The surface this binder covers is a set of helices and neighbouring loops on a glycerophosphoryl diester phosphodiesterase from Euryarchaeota, where acidic side chains surround small hydrophobic patches. The binder is an 85-residue miniprotein. Every structure and binding outcome here is a computed prediction, with no measurement behind it.

Target sequence: MFIIGHRGARAVAPENTLAALKDGMACADYVEVDVRQTEDGTLVTVHDPTVDRTTSGHGAVGALSLDEVRRLDAGEGEQIPTFEEVLDLVLKRCGLVVEIKEVGIEAAVCEAVREHGTDGVLVVSFYPSSLEVVREILPQVKTGLIFSRPLEDPIGLALSVGAGVLLPRVDRLGRDLVVQAHAHYLHVVPWVLNTEGEVRRAAAMGADGFATDDPCAARRWVEALLAVEAGR

Starting binder: MSEYERLVRRYGPETVAFFVRYGRRNAEHLGYRDPRLVSVTAERMPSGRVNYRFRFSAIDADGRTVPSKLIVSARAVELLYENKQ

Predicted complex (target, then binder):
Amino acid sequence: MFIIGHRGARAVAPENTLAALKDGMACADYVEVDVRQTEDGTLVTVHDPTVDRTTSGHGAVGALSLDEVRRLDAGEGEQIPTFEEVLDLVLKRCGLVVEIKEVGIEAAVCEAVREHGTDGVLVVSFYPSSLEVVREILPQVKTGLIFSRPLEDPIGLALSVGAGVLLPRVDRLGRDLVVQAHAHYLHVVPWVLNTEGEVRRAAAMGADGFATDDPCAARRWVEALLAVEAGR
Amino acid sequence: MSEYERLVRRYGPETVAFFVRYGRRNAEHLGYRDPRLVSVTAERMPSGRVNYRFRFSAIDADGRTVPSKLIVSARAVELLYENKQ
């Protein structure tokens, strides 16, 4: 199973910061960021629609200029990164998972990814319409469909928008989902797995990878699992 | 000549129609009804980059007329156009 560092390494450093990404890159195969757009059109990495939970500031990301966003303390003296800064740090060193958090920013994400390169980039969203826009503008980039609620036909929905990856919340993961996804050449990558037991269960179900808040702990669990299989 | 008409002349009606539909879908996703394109304007950024602002008029849940927008760079418009050539 490959390892995705959720918001970089959310358990280790301030989420969606360059520090968290550096920590995640030490042990993960991919690092993941959440992308939103400022009032003046710049892509930045923030999970929530507001800055209130993760920074010294208040207000909606979409109501703040880049300059206002850049003045905020995102924890431990970190700034909120621009998406361009994330691409510069991560690409050619580690894989990058890009979550589109809002509709209407897909074209900007595609432009930035195109300029830096699509190799090792996976664009993901809860919104199938966002994945359709990405396919139209940047067909060479791989995409994934995230879901947390039970879907009637998650495989059919992913295929209809050209997504190659299903990213179920861990409580939506099941052996039948994995078997059916693999029969259609789809990868299954649950989120968020933060215990050795969760990682062992996902491996037993045939998951292809997983997102975690602590990539270095997860690396040890994956290596321990592989050592048991090899050593007996 | 309007910026909408300039875009249609440069990139063709099909490319521009994609961004109009994209902006309408964005408004509908936010819970708005009957989004209609009002204008397109070109905005020059300090970096020298050009952004297009597609402005829509729509109806909110209370029946009020509200603005909605889609902002795309000229580079993103060109990327879609090139992919379809």

Each design mutates the best binder so far, called the reference, and is compared with it.

Q: Binder Ile71, in strand 3, grazes target Gly104, and Leu80, in helix 3, rests against target Glu136. What verdict would you give Ile71Val with Leu80Tyr?

A: Favourable; predicted binding goes up, and this becomes the reference. Val71 makes no lasting contact, while Tyr80 reaches target Glu136 and Ile137, and binder Tyr22 settles against target Ala107. The ring may cover more surface, but neither mutation is tested alone.

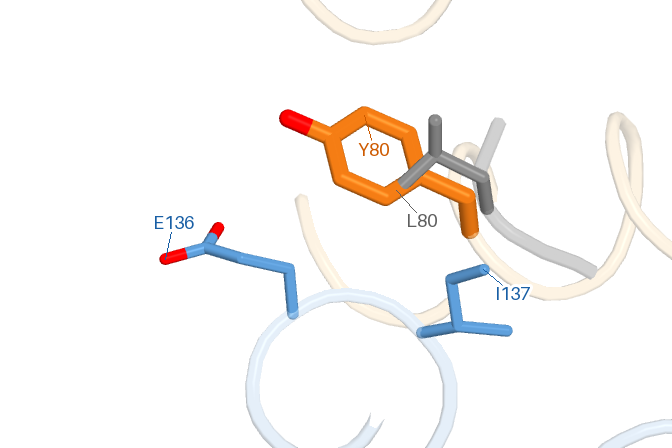
Leu80Tyr beside target Glu136 and Ile137, with the old side chain gray, the new one orange and target residues blue. Dashes in these pictures mark polar contacts in a single prediction; a bond that most other predictions lack is treated as absent in the text.

Q: Binder Ala76, in helix 3, sits against target Ala107. Does Ala76Leu gain or lose predicted affinity?

A: It loses a great deal of predicted affinity, and the reference stands. No reliable complex emerges. Two facing alanines suggest a close fit with little room for leucine.

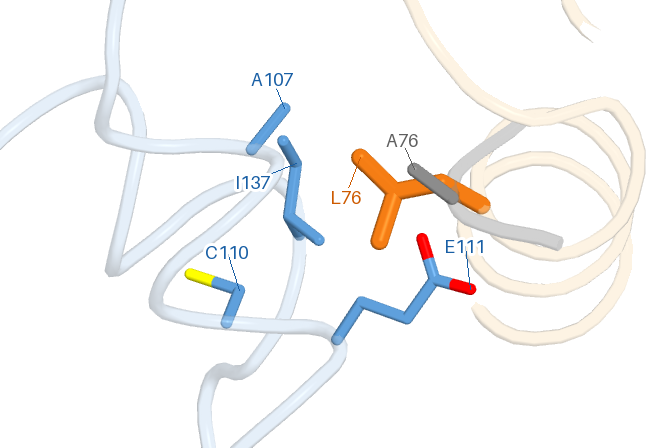
Ala76Leu with target Ala107, Cys110, Glu111 and Ile137.

Q: Binder Phe18, in helix 2, lies against target Glu136 and Ile137. Could Phe18Met strengthen predicted binding?

A: No, it is predicted to reduce binding sharply, so Phe18 stays. The binder's placement becomes uncertain. Flexible methionine, though hydrophobic, may not replace the ring's broad, rigid face.

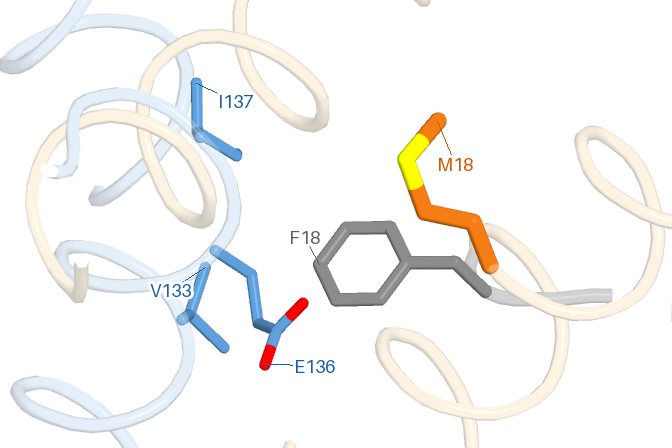
Phe18Met overlaid on the reference pose, with target Val133, Glu136 and Ile137.

Q: Binder Ser73, in strand 3, hydrogen-bonds to target Glu111, and Leu79, in helix 3, contacts target Arg114 and Ile137. Is the target expected to be held less tightly after Ser73Arg with Leu79Arg?

A: Yes, far less tightly in the model, and both are discarded. No convincing arrangement is found. Arg79 would bring positive charge beside target Arg114 and a hydrophobic patch, although Arg73 could also be responsible.

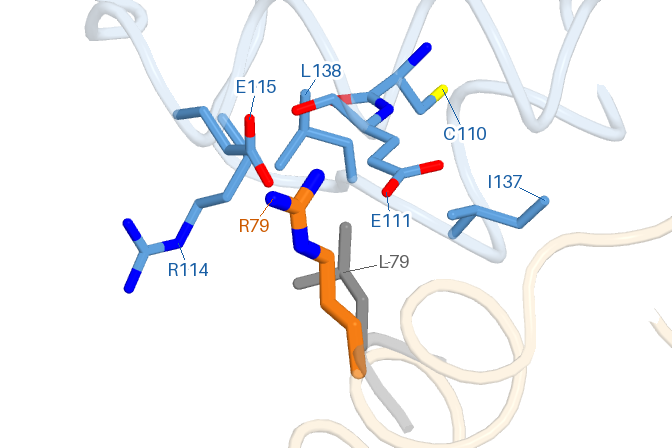
Leu79Arg overlaid on the reference pose, near target Glu111, Arg114 and Ile137.

Q: Binder Arg49, in strand 2, forms a salt bridge with target Glu111. Would Arg49Met leave computed binding unaffected?

A: No, predicted binding rises, and Met49 is kept. It only brushes Glu111, so the contacts do not explain the gain. An exposed salt bridge may be worth little, since water also satisfies both charges.

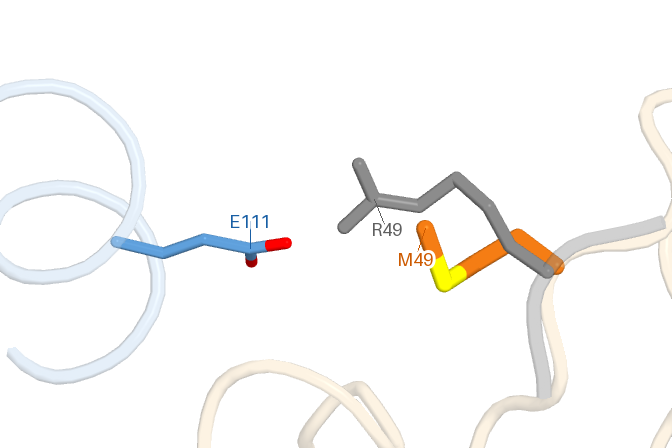
Arg49Met beside target Glu111.

Q: Binder Asn26, in helix 2, touches target Val103. How would you judge Asn26Arg?

A: Favourably; computed binding goes up, and Arg26 joins the reference. It hydrogen-bonds to the backbone of target Val103 and lies along Val103 and Gly104. Binder Tyr22 and Leu70 also pick up Gly104, while Ala76 leaves target Ala107. Arginine's length probably lets it both cover this loop and reach its backbone.

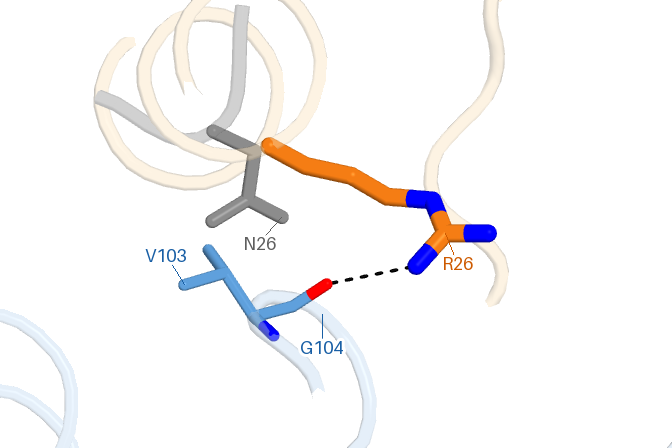
Asn26Arg with target Val103 and Gly104.

Q: Binder Arg26 now holds target Val103 and Gly104. Is modelled affinity gained or lost with Arg26His?

A: Much is lost, by prediction, so arginine remains. The complex cannot be modelled with confidence. Histidine may lack arginine's reach while being bulkier than the tolerated asparagine.

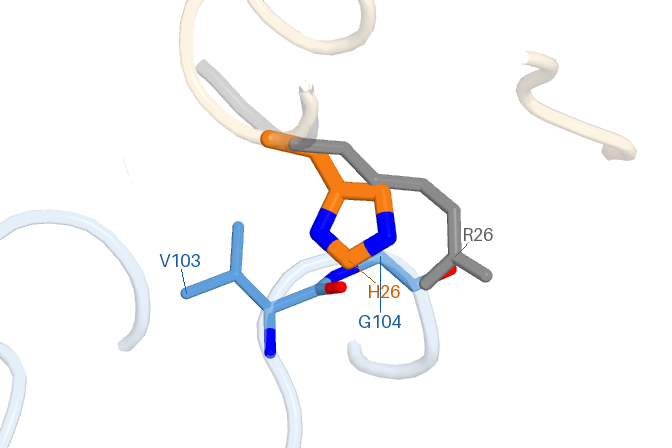
Arg26His overlaid on the reference pose, with target Val103 and Gly104.

Q: Binder Lys84, in helix 3, makes a salt bridge to target Glu136. Might Lys84Gln boost predicted binding?

A: No, it is expected to reduce binding, and Lys84 is retained. Gln84 hardly meets Glu136, and binder Asn83 loses its hydrogen bond to that residue's backbone, though Tyr80 regains target Ile137. The charge pair may steady this end of the helix.

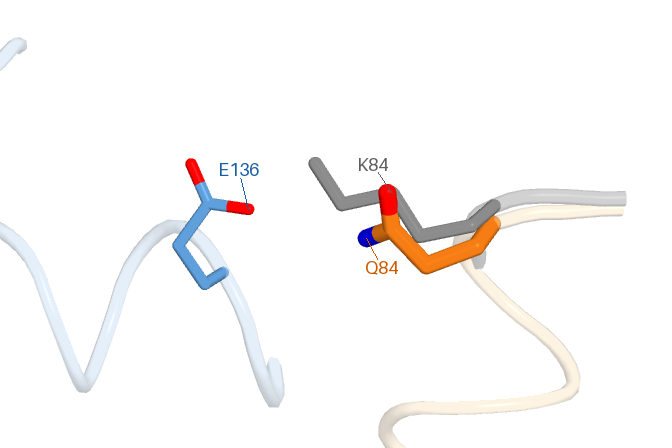
Lys84Gln beside target Glu136.

Q: Binder Tyr80, in helix 3, leans on target Glu136. Will Tyr80Arg loosen the modelled complex?

A: Yes, predicted binding is much weaker, and the mutation is dropped. No dependable binding mode appears. Despite the nearby glutamate, this position may need the nonpolar surface that leucine and tyrosine share.

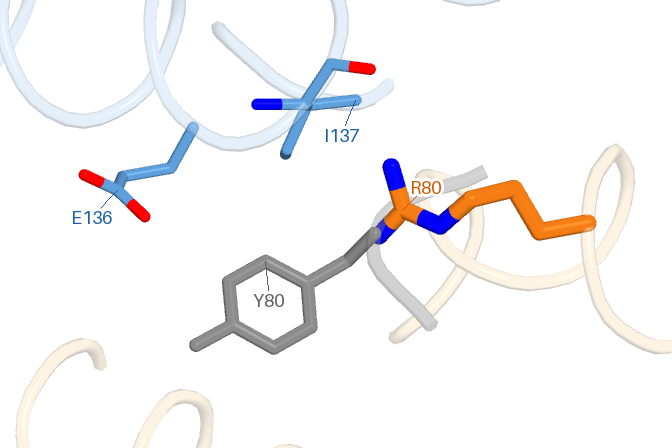
Tyr80Arg overlaid on the reference pose, with target Glu136 and Ile137.

Q: With binder Tyr80 still against target Glu136, would Tyr80Lys leave predicted binding unchanged?

A: No, modelled binding drops steeply, and tyrosine stays. Placement is again unreliable. With both basic residues faring poorly, packing seems to matter more here than complementary charge.

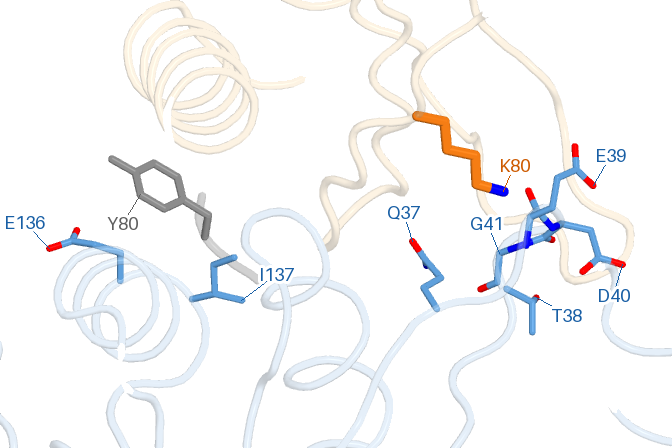
Tyr80Lys overlaid on the reference pose, with target Gln37 through Gly41, Glu136 and Ile137.

Q: Binder Leu70, in strand 3, contacts target Gly104, and Leu79, in helix 3, contacts target Arg114 and Ile137. What is your verdict on Leu70Tyr with Leu79Phe?

A: Very unfavourable; predicted binding falls heavily, and both leucines remain. The model offers no trustworthy complex. Either ring could crowd a site that fits leucine, and their effects cannot be separated.

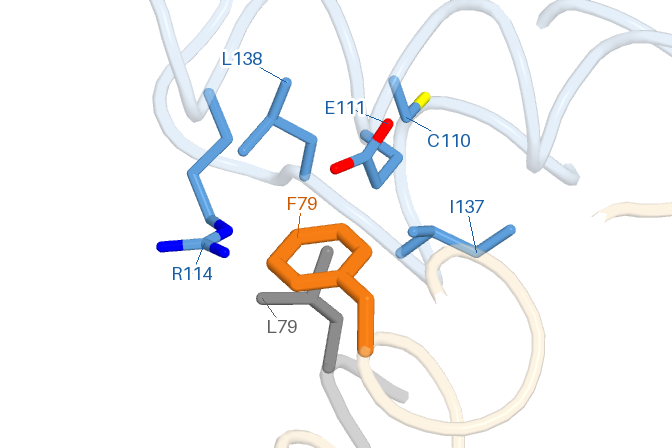
Leu79Phe with target Cys110, Glu111, Arg114, Ile137 and Leu138.

Q: Binder His29, in helix 2, rests on target Val103 and Tyr127. Does His29Thr gain predicted affinity or lose it?

A: It loses substantial computed affinity and is set aside. Thr29 keeps Val103 but misses Tyr127. Binder Phe18 and Asn83 also release target Ile137, although Tyr80 picks it up and Ala76 returns to target Ala107. Threonine is probably too short to span the site.

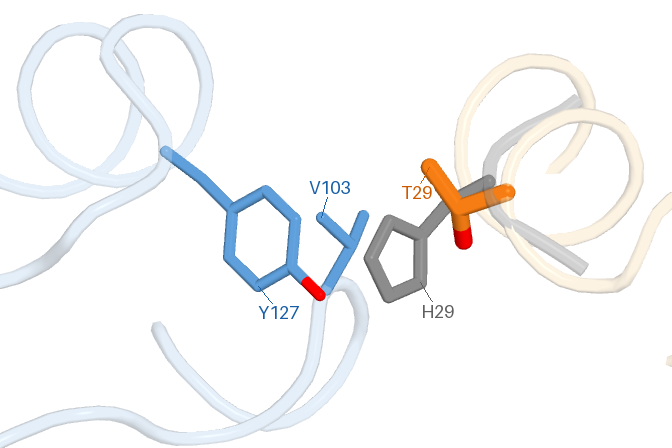
His29Thr with target Val103 and Tyr127.

Q: Binder Val8, in helix 1, has no regular target contact. Binder Tyr22, in helix 2, touches target Gly104, Glu106, Ala107 and Val133, hydrogen-bonding to Glu106 and to the backbone of Glu106 and Ala107. Could Val8Ile with Tyr22Phe improve computed binding?

A: No, the pair is predicted to weaken binding greatly, and neither is kept. The docking becomes doubtful. Phenylalanine may press a wholly nonpolar ring against polar groups, or Ile8 may disturb the binder's fold.

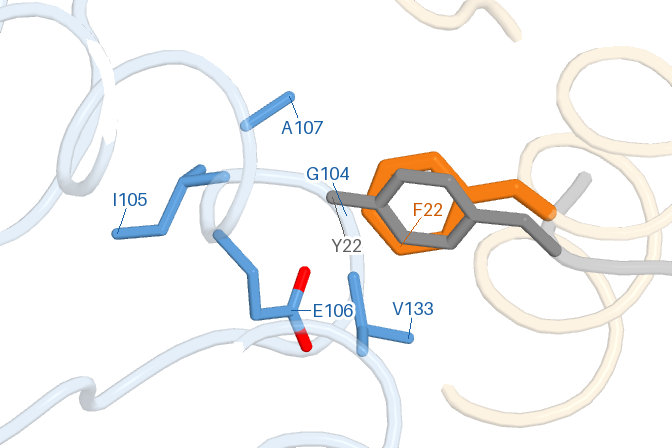
Tyr22Phe with target Gly104, Ile105, Glu106, Ala107 and Val133.

Q: Binder Tyr22 still has those contacts with target Gly104, Glu106, Ala107 and Val133. Is the target expected to be bound less tightly after Tyr22Gln?

A: No, more tightly in the prediction, making this the reference. Gln22 merely skims target Val133, but its neighbours rearrange. Binder Phe19 meets target Ala107, and Arg25 touches target Val103 and switches its salt bridge from target Glu132 to Glu106. Binder Ser73 and Arg75 lose their links to target Glu111 and Glu115, respectively. A smaller polar residue may make room for these neighbours, so tyrosine's hydrogen bonds appear dispensable.

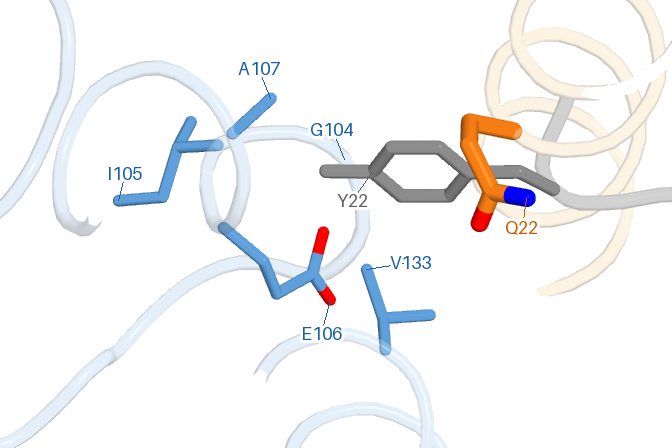
Tyr22Gln with target Gly104, Ile105, Glu106, Ala107 and Val133.

Q: Binder His29 contacts target Val103 and Tyr127, while Asn51, in strand 2, hydrogen-bonds to the backbone of target Asp40. Would His29Tyr with Asn51Gly make no difference to modelled binding?

A: It makes a difference; predicted binding rises, and both are kept. Tyr29 retains the old partners, adds target Glu102 and hydrogen-bonds to the backbone of target Lys101. Gly51 has no persistent contact, but binder Met45 reaches target Gly41, and Pro46 meets target Asp40 and Leu66. The longer ring and the room left by glycine could each contribute.

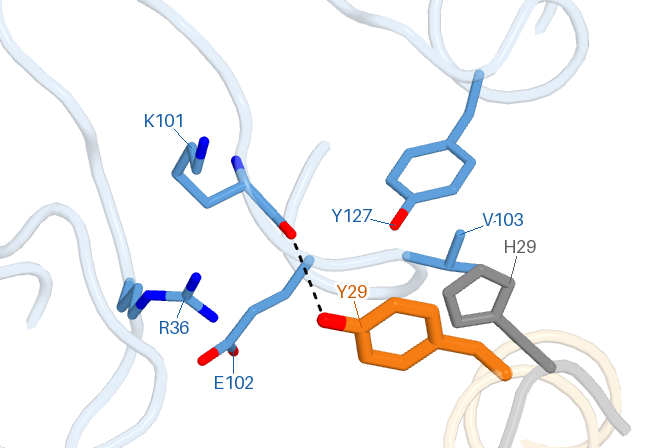
His29Tyr with target Arg36, Lys101, Glu102, Val103 and Tyr127.

That design is the best overall, with a confidently modelled interface and far better predicted binding than the start. It carries Tyr22Gln, Asn26Arg, His29Tyr, Arg49Met, Asn51Gly, Ile71Val and Leu80Tyr.

Final binder: MSEYERLVRRYGPETVAFFVRQGRRRAEYLGYRDPRLVSVTAERMPSGMVGYRFRFSAIDADGRTVPSKLVVSARAVELYYENKQ

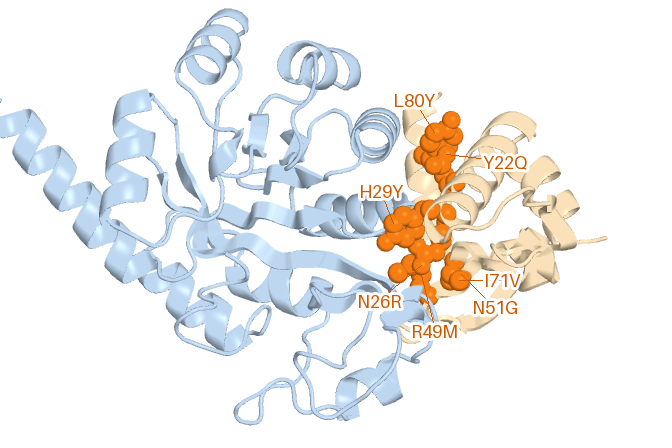
The final complex, with the target pale blue, the binder pale orange and side chains changed from the start as orange spheres.

The predictions favour a binder that grips the target loop from Lys101 to Gly104 with long side chains able to both pack and hydrogen-bond to backbone, as Arg26 and Tyr29 do. A modest polar residue at binder position 22 suits the adjacent space, where Arg25 pairs with target Glu106. The target's helical patch around Ala107, Cys110 and Ile137 calls for well-fitted nonpolar residues: aromatic Phe18 and Phe19, small Ala76 and aliphatic Leu79. Around these, binder Arg26 pairs with target Glu102, Arg53 with target Glu39, and Arg75 with target Glu111 and Glu115.

The predictions also favour keeping binder Tyr80 and Lys84, though neither is a steady contact in the final model. They argue against bulk at binder position 76, methionine at 18, histidine at 26, a short side chain at 29 and positive charge at 80. Replacing Leu79 is suspect too, although it is only tested alongside other mutations. On this acidic surface, a basic residue appears to help only where its shape also fits.